The binder covered a patch of the MoaF-like domain-containing protein from Hyphomicrobiales made of several β-strands and the loops beside them. The surface mixed nonpolar and aromatic side chains with acidic ones, and the binder was an antibody Fv.

Target sequence: MTKHCLPVGLEIDVSYPNFHVSLSLLSASLLQFEIKEGPFARTEIVVIEVLPLGNGVFIMSWREKDGATVTNVQDYDRGLVYSFATLPMDSSCE

Starting design: VH: EVQLVESGGGLVQPGGSLRLSCAASGFSLDTRSIHWVRQAPGKGLEWVASIFATLGLISYADSVKGRFTISADTSKNTAYLQMNSLRAEDTAVYYCARQGKFRLTPGRNSISLDYWGQGTLVTVSS VL: DIQMTQSPSSLSASVGDRVTITCRASQSTYSYVAWYQQKPGKAPKLLIYSDTTLQSGVPSRFSGSRSGTDFTLTISSLQPEDFATYYCQQSNSYSPRLTFGQGTKVEIK

In silico complex, binder last:
Amino acid sequence: MTKHCLPVGLEIDVSYPNFHVSLSLLSASLLQFEIKEGPFARTEIVVIEVLPLGNGVFIMSWREKDGATVTNVQDYDRGLVYSFATLPMDSSCE
Amino acid sequence: EVQLVESGGGLVQPGGSLRLSCAASGFSLDTRSIHWVRQAPGKGLEWVASIFATLGLISYADSVKGRFTISADTSKNTAYLQMNSLRAEDTAVYYCARQGKFRLTPGRNSISLDYWGQGTLVTVSS
Amino acid sequence: DIQMTQSPSSLSASVGDRVTITCRASQSTYSYVAWYQQKPGKAPKLLIYSDTTLQSGVPSRFSGSRSGTDFTLTISSLQPEDFATYYCQQSNSYSPRLTFGQGTKVEIK
């Protein structure tokens, strides 16, 4: 039962087909993300929940200010991410 | 300002042992993986091992598995390669290299080595 | 096991020439490719990562591309300082093992 936590100060670039996001782990429960360009360009600090799955795999989830929810399965051993997001309903927020 | 400095190379007889060190500065091993890559004289690059100490992630090339041990002391910002049961084919310049920022992508990974030390020569000879 | 085969093994070219180096994976890959330059007596230097992205400080005459299992490094106008050996590299999707091509030596003629 090995306990591994993501290190504070960890910086990650996440590339999606339509945009790039920079993530910075500010504490065990706070994540800053930055989208540098495009109509959604912004910086936001979110409260995260993190569940370690072992072997460098983590589930990280958060809610964004606009009501979007994000859940990532992050595999630091292979360098992969799998992402699921629910966007705000009829959301006028972006 | 990112620097990686290898040390501990030298001449050793077959079956002997050496311990290489990789002292890092300008960044923290807490948040980055370190790789060892070797190059035999006149040959190409061969990946040897990697460590992300904070997450307990360690991998080895098949050619060294069971003989080499990678480790790190994050309080000293230093990675190590313990090489046991050395063979003539282990003769090489050994580089340590920093993995670039984690670039997480759906379905494909992107692993690259963005900074390299200047290497330390290990010669295994009778 | 994924093997990376570079071609050609060596080439000679004149300053100003367009140079193309190809790296072929033995099977479909789940990783992006990186390219490195190594000058004699020096450590390798990262040129391109994620198939096509230039590392900071790398001249724009270098470019990378991908078509299926073929990966290409192009130098659009060869300069005297580009004399070096070039390596492609990818990782195994099942584990964080890196695989380098065997290298391509570029000589300025």
């Amino acid at each position: 039962m090995t306990k591994h936590c993501l290190p504070v100060g960890l910086e990650i670039d996440v590339s999606y087909p339509n945009f790039h996001v920079s993530l910075s782990l500010l504490s065990a429960s706070l994540l800053q993300f930055e989208i540098k360009e495009g109509p959604f360009a912004r910086t936001e600090i979110v409260v995260i929940e993190v569940l370690p799955l072992g072997n460098g795999v983590f589930i990280m989830s958060w809610r964004e200010k606009d009501g979007a929810t994000v859940t990532n399965v992050q595999d630091y051993d292979r360098g992969l991410v799998y992402s699921f997001a629910t966007l705000p309903m009829d959301s006028s927020c972006e | 300002e990112v620097q990686l400095v290898e040390s501990g190379g030298g001449l050793v007889q077959p079956g002997g042992s050496l311990r290489l060190s990789c002292a890092a500065s300008g960044f923290s091993l807490d948040t980055r993986s370190i790789h060892w890559v070797r190059q035999a004289p006149g040959k190409g690059l061969e990946w040897v091992a990697s460590i992300f100490a904070t997450l307990g992630l360690i991998s080895y090339a098949d050619s060294v598995k069971g003989r080499f041990t990678i480790s790190a002391d994050t309080s000293k910002n230093t990675a190590y390669l313990q090489m046991n049961s050395l063979r003539a084919e282990d003769t090489a310049v050994y580089y340590c290299a920093r993995q670039g920022k984690f670039r997480l992508t759906p379905g494909r990974n992107s692993i690259s080595l963005d900074y390299w030390g200047q290497g330390t020569l290990v010669t295994v000879s009778s | 096991d994924i093997q990376m085969t570079q071609s050609p093994s060596s080439l000679s070219a004149s300053v100003g020439d367009r140079v193309t180096i190809t790296c072929r994976a033995s099977q479909s890959t789940y990783s992006y490719v990186a390219w490195y330059q190594q000058k004699p007596g020096k450590a390798p230097k990262l040129l391109i990562y994620s198939d096509t992205t230039l590392q900071s400080g790398v001249p724009s005459r270098f470019s990378g591309s991908r078509s299926g299992t073929d990966f290409t490094l192009t130098i659009s106008s060869l300069q005297p300082e580009d004399f070096a050996t070039y390596y492609c590299q990818q990782s195994n999707s099942y584990s964080p093992r890196l695989t380098f091509g065997q290298g391509t030596k570029v000589e300025i003629k």

All structures and outcomes here came from computational prediction, and none was measured in the laboratory. Numbering runs sequentially along each chain instead of following an antibody scheme. Binder residues carry VH or VL, and unprefixed residues belong to the target. Each trial was made on the best design so far, called the template, and compared with it.

In the starting model, CDR-H3 ran along the target strand from E11 to Y16. VH K101 formed salt bridges with E11 and D13, while VH L104 lay among I12, Q74, Y76 and G79 to V81. VH T31 in CDR-H1 covered P7, G9 and L10. In CDR-H2, VH L55 met L6, F58 and Y76, and VH L57 met N55, G56, Y76 and D77. VL P96 rested on D77.

## Trial 1: VH G107R

With VH G107R, the design was predicted to bind better, and it became the template. The glycine had grazed target L80 and Y82, and the arginine only grazed L80, so direct contact did not explain the gain. Elsewhere, VH R103 gained a hydrogen bond to S15 and VL Y94 settled against R78 and L80, while VH N109 lost its bond to the R78 backbone. Replacing a flexible glycine may have shifted CDR-H3 into a more favorable shape.

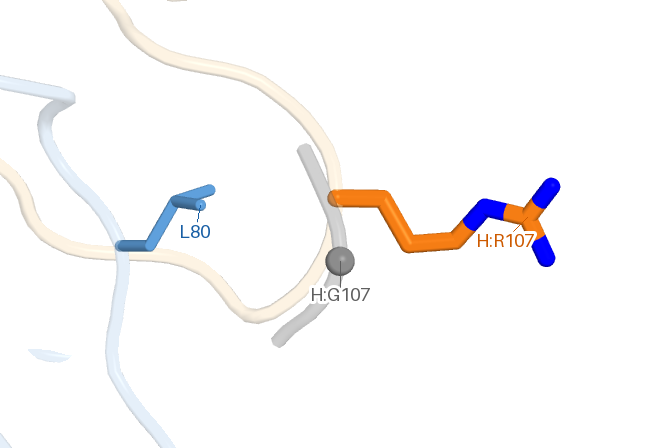
VH G107R is shown near target L80, with the old side chain gray, the new one orange and target residues blue. In every panel, a dashed line is a polar contact in that particular model; a bond that most other predictions lack is treated as absent in the text.

## Trial 2: VH R103Y and T105S

Pairing VH R103Y with VH T105S left predicted binding about the same, and the template stayed. The tyrosine kept the arginine's hydrogen bond to target S15 but no longer lay against D13. The serine touched S15 and preserved the threonine's backbone hydrogen bonds with G79 and V81. Such bonds need no particular side chain, which may explain why the smaller residue was tolerated.

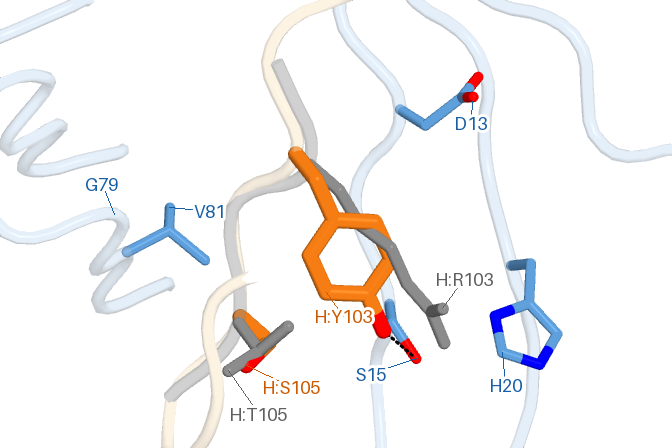
VH R103Y and T105S are shown with target D13, S15, H20, G79 and V81.

## Trial 3: VH D30S and S110D

VH D30S and VH S110D together were predicted to bind better, and both entered the template. VH position 30 only brushed target P7 before and after, and VH position 110 had no stable target contact in either form. The hydrogen bonds from VH T54 to H4 and from VH R103 to S15 actually disappeared. The contacts therefore offered no explanation, and neither replacement could be credited separately.

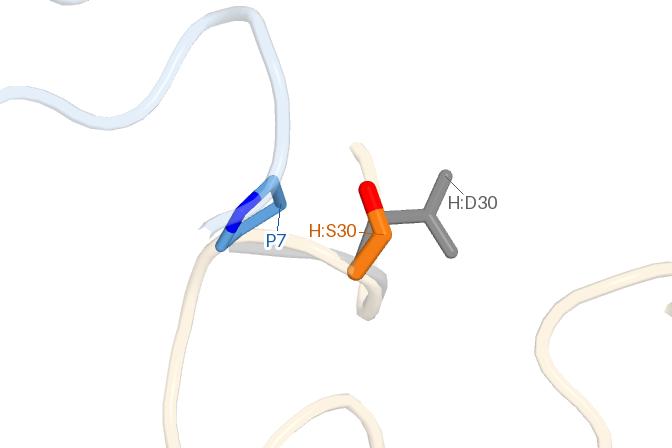
VH D30S is shown beside target P7.

## Trial 4: VH R103E

The VH R103E variant was predicted to bind worse and was dropped. In this template, the arginine made only glancing contact with target D13 and G79. The glutamate lay against D13 and S15 and hydrogen-bonded to S15, but it also brought its negative charge close to that of D13. Repulsion between the carboxylates probably outweighed the added contact.

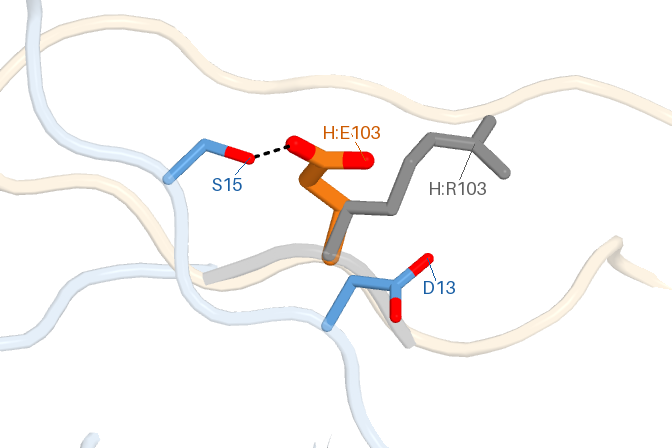
VH R103E is shown with target D13 and S15.

## Trial 5: VH T54R and L57K

After VH T54R and VH L57K, the design was predicted to bind far worse, and neither was kept. The threonine had rested on target P7, and the leucine on N55, G56, Y76 and D77. The variant could not be placed reliably on the target, so its new contacts were unknown. Long, charged side chains may have been a poor fit for these close-packed CDR-H2 sites, even with acidic D77 nearby.

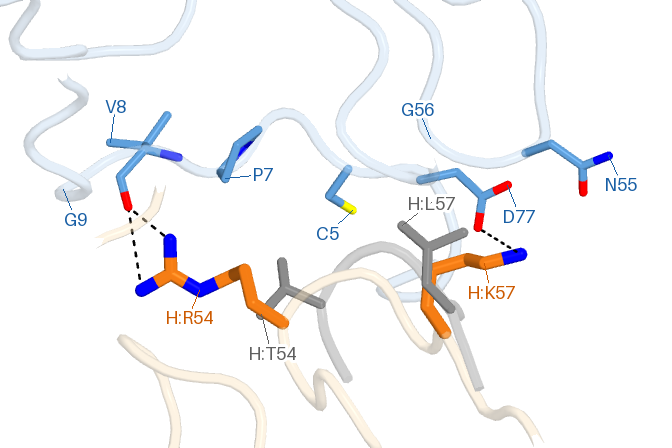
VH T54R and L57K are shown with target residues including P7, N55, G56 and D77.

## Trial 6: VH L57I and L104R

Combining VH L57I with VH L104R gave a design predicted to bind far worse, so the template stood. No trustworthy bound arrangement emerged. VH L104 had occupied a largely nonpolar site lined by target I12, Q74, Y76, G79 and V81, where burying a charge would probably be costly. However, isoleucine branches closer to the backbone than leucine and could also have disturbed the fit of VH position 57 against Y76 and its neighbors.

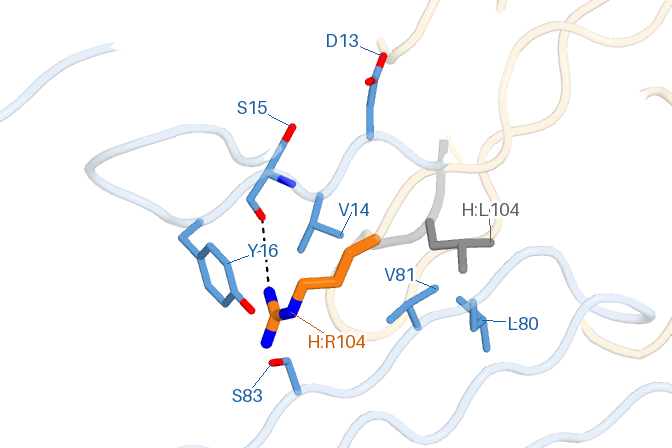
VH L104R is shown with target residues including D13, S15, L80 and V81.

## Trial 7: VH K101R

VH K101R made little difference to predicted binding and was not adopted. The lysine had lain along target E11, I12 and D13, with a salt bridge to D13. The arginine bridged to both E11 and D13, but its close packing was confined to E11. Either positive side chain appeared to suit this acidic stretch, and the added salt bridge brought no clear benefit.

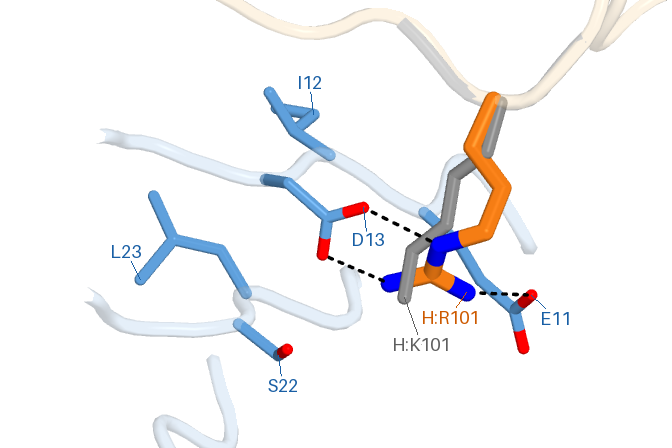
VH K101R is shown with target residues including E11, I12 and D13.

## Trial 8: VH L57G and VL S95W

The design carrying VH L57G and VL S95W was predicted to bind far worse and was set aside. Its position on the target was too uncertain to read contacts from. Glycine removed the side chain that had covered target N55, G56, Y76 and D77, while tryptophan added bulk where the serine had just reached D77 and R78. Lost packing, crowding or both could have been responsible.

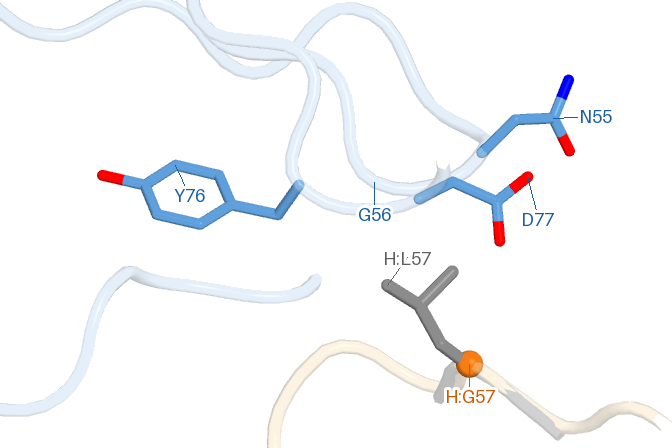
VH L57G is shown with target N55, G56, Y76 and D77.

## Trial 9: VH T31V

Predicted binding was essentially unchanged by VH T31V, and the template kept its threonine. Valine, which has nearly the same shape, covered the same target residues, P7, G9 and L10. This suggested that the site depended on shape more than on the hydroxyl. A salt bridge also appeared between VH R103 and D13, without an evident advantage.

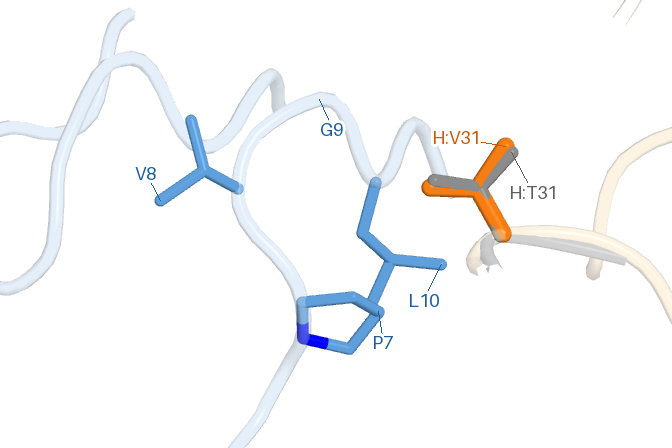
VH T31V is shown with target P7, V8, G9 and L10.

## Trial 10: VH P106I and VL P96I

With VH P106I and VL P96I, the design was predicted to bind worse, and both prolines were retained. The VH isoleucine kept the contact with target Y16 and added P17. The VL isoleucine only skimmed Y76 and D77, whereas the proline had sat firmly on D77, and VL Y94 lost its hold on R78 and L80. Proline restricts the backbone, so either replacement may have loosened a loop, although the lost contacts lay in CDR-L3.

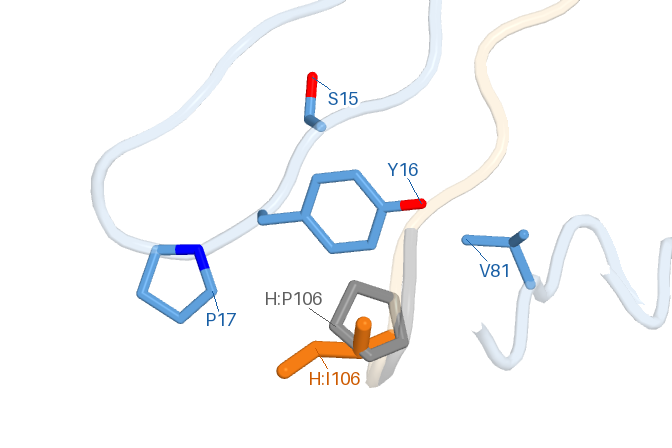
VH P106I is shown with target S15, Y16, P17 and V81.

## Trial 11: VH L104F and R107G

VH L104F, together with the reversion VH R107G, was predicted to bind worse and was not carried forward. The phenylalanine kept the backbone bonds to target D13 and S15, reached V14 and L80, and lost Q74. The glycine made only faint contact with L80 and V81. VH N109 regained its bond to the R78 backbone, but VH T105 lost its backbone bonds with G79 and V81. Undoing the gain of trial 1 could have accounted for the decline, so phenylalanine itself was not shown to be harmful.

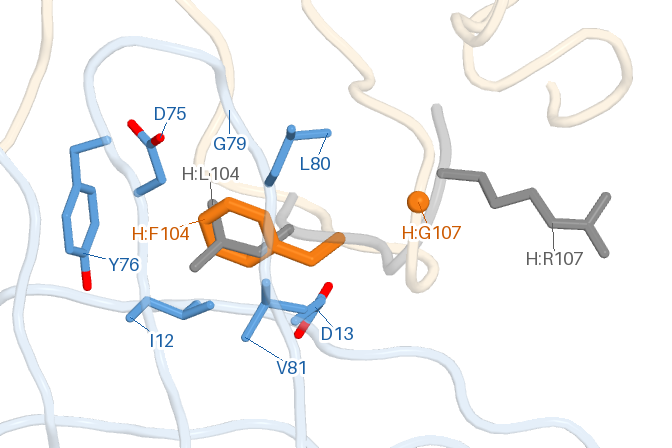
VH L104F and R107G are shown with target residues including I12, Y76, G79, L80 and V81.

## Trial 12: VH G100R and K101R

VH G100R with VH K101R was predicted to bind better, and this design became the template. VH position 100 made no lasting target contact as glycine or arginine. Where the lysine had bridged only to D13, VH R101 bridged to E11 and D13 and hydrogen-bonded to the I12 backbone. VH R103 gained contact with D13 and a bond to S15, and VH T54 bonded to H4 again.

Because VH K101R alone had been neutral in trial 7, the gain appeared to require VH G100R, by itself or in concert with its neighbor. As in trial 1, replacing a glycine may have steadied CDR-H3.

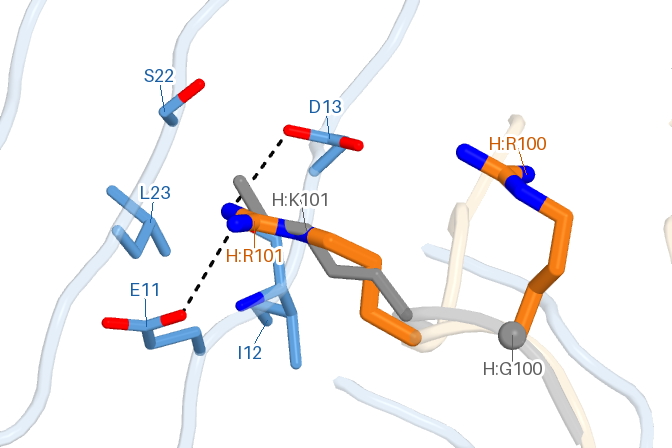
VH G100R and K101R are shown with target residues including E11, I12 and D13.

## Trial 13: VH T31E and F102N

The replacements VH T31E and VH F102N gave a design predicted to bind far worse, and both were discarded. The prediction settled on no dependable complex. Glutamate introduced a charge where threonine had covered the nonpolar target residues P7, G9 and L10. Asparagine removed the ring that had lain against I12 and Y76, at a position whose backbone paired with D13. Either polar side chain could plausibly have disrupted the packing.

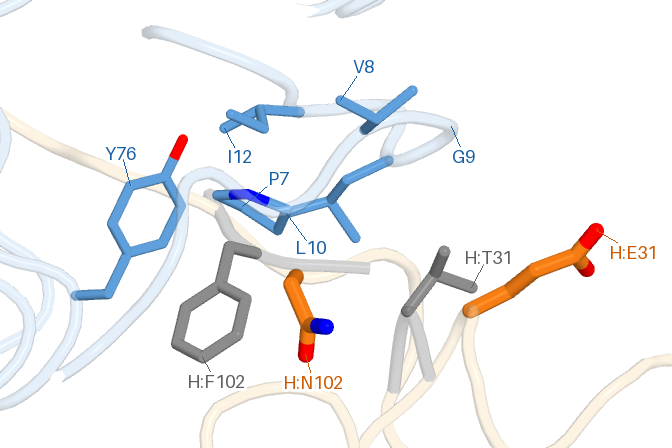
VH T31E and F102N are shown with target residues including P7, L10, I12 and Y76.

## Trial 14: VH R103F and VL S95K

With VH R103F and VL S95K in place, the design was predicted to bind far worse, leaving the template unchanged. The phenylalanine still lay on target D13 and S15 and reached H20, but lacked the arginine's hydrogen bond to S15. The lysine found no stable partner where the serine had brushed D77, and VL Y94 came away from R78 and L80. An aromatic residue at VH position 103 had been tolerated in trial 2, which hinted at disturbance of CDR-L3, though that tyrosine had kept the S15 bond.

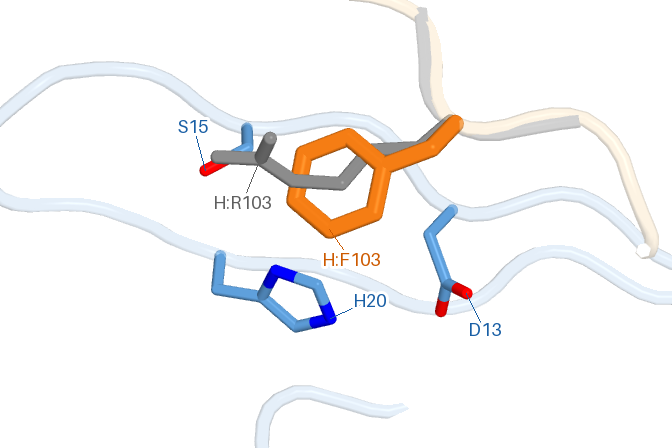
VH R103F is shown with target D13, S15 and H20.

## Trial 15: VH L104G and VL Y94F

VH L104G combined with VL Y94F was predicted to bind worse and was not kept. The glycine preserved the backbone bonds with target D13 and S15 but gave up all the leucine's packing. VH F102 picked up G79 and V81, perhaps partly filling the gap, while VH T105 lost its backbone bond with G79. VL F94 covered R78 and L80 just as the tyrosine had, making the missing leucine the likelier cause.

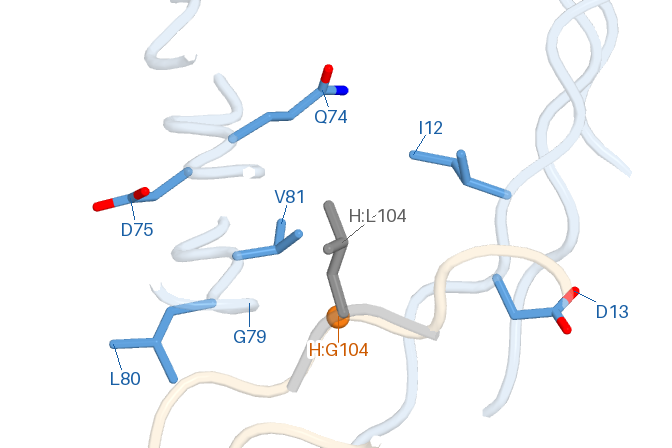
VH L104G is shown with target residues including I12, Q74, G79 and V81.

## The resulting design

The best design overall came from trial 12 and carried VH D30S, G100R, K101R, G107R and S110D, with VL unchanged. It was predicted to bind far better than the starting design, and its interface was modelled with confidence.

Final design: VH: EVQLVESGGGLVQPGGSLRLSCAASGFSLSTRSIHWVRQAPGKGLEWVASIFATLGLISYADSVKGRFTISADTSKNTAYLQMNSLRAEDTAVYYCARQRRFRLTPRRNDISLDYWGQGTLVTVSS VL: DIQMTQSPSSLSASVGDRVTITCRASQSTYSYVAWYQQKPGKAPKLLIYSDTTLQSGVPSRFSGSRSGTDFTLTISSLQPEDFATYYCQQSNSYSPRLTFGQGTKVEIK

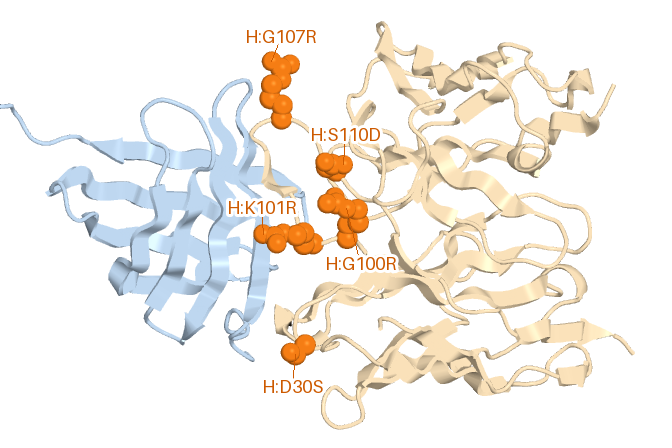
The whole final complex is shown with the target pale blue, the binder pale orange and the side chains that differ from the start as orange spheres.

## What the predictions favored

The predictions favored a CDR-H3 whose backbone paired with the target, through VH F102 and L104 to D13 and S15, and through VH T105 to G79 and V81. Nonpolar side chains supported that arrangement, with VH F102 on I12 and Y76 and VH L104 in the adjoining site. A positive residue at VH position 101 suited E11 and D13. Arginines in place of the glycines at VH positions 100 and 107 accompanied gains despite little direct contact, possibly by shaping the loop.

Around this core, the favored designs had threonine or the similarly shaped valine at VH position 31, leucines at VH positions 55 and 57 around Y76, and an aromatic residue at VL position 94 over R78 and L80. VH L55 was never varied.

The clearest thing to avoid was a negative charge at VH position 103, beside D13. The predictions also disfavored designs that put charged or polar residues into the packed sites, emptied the VH L104 site, replaced VH L57, altered VL S95, or removed the prolines at VH 106 and VL 96. Those warnings all came from paired replacements, so the cost of each alone remained uncertain.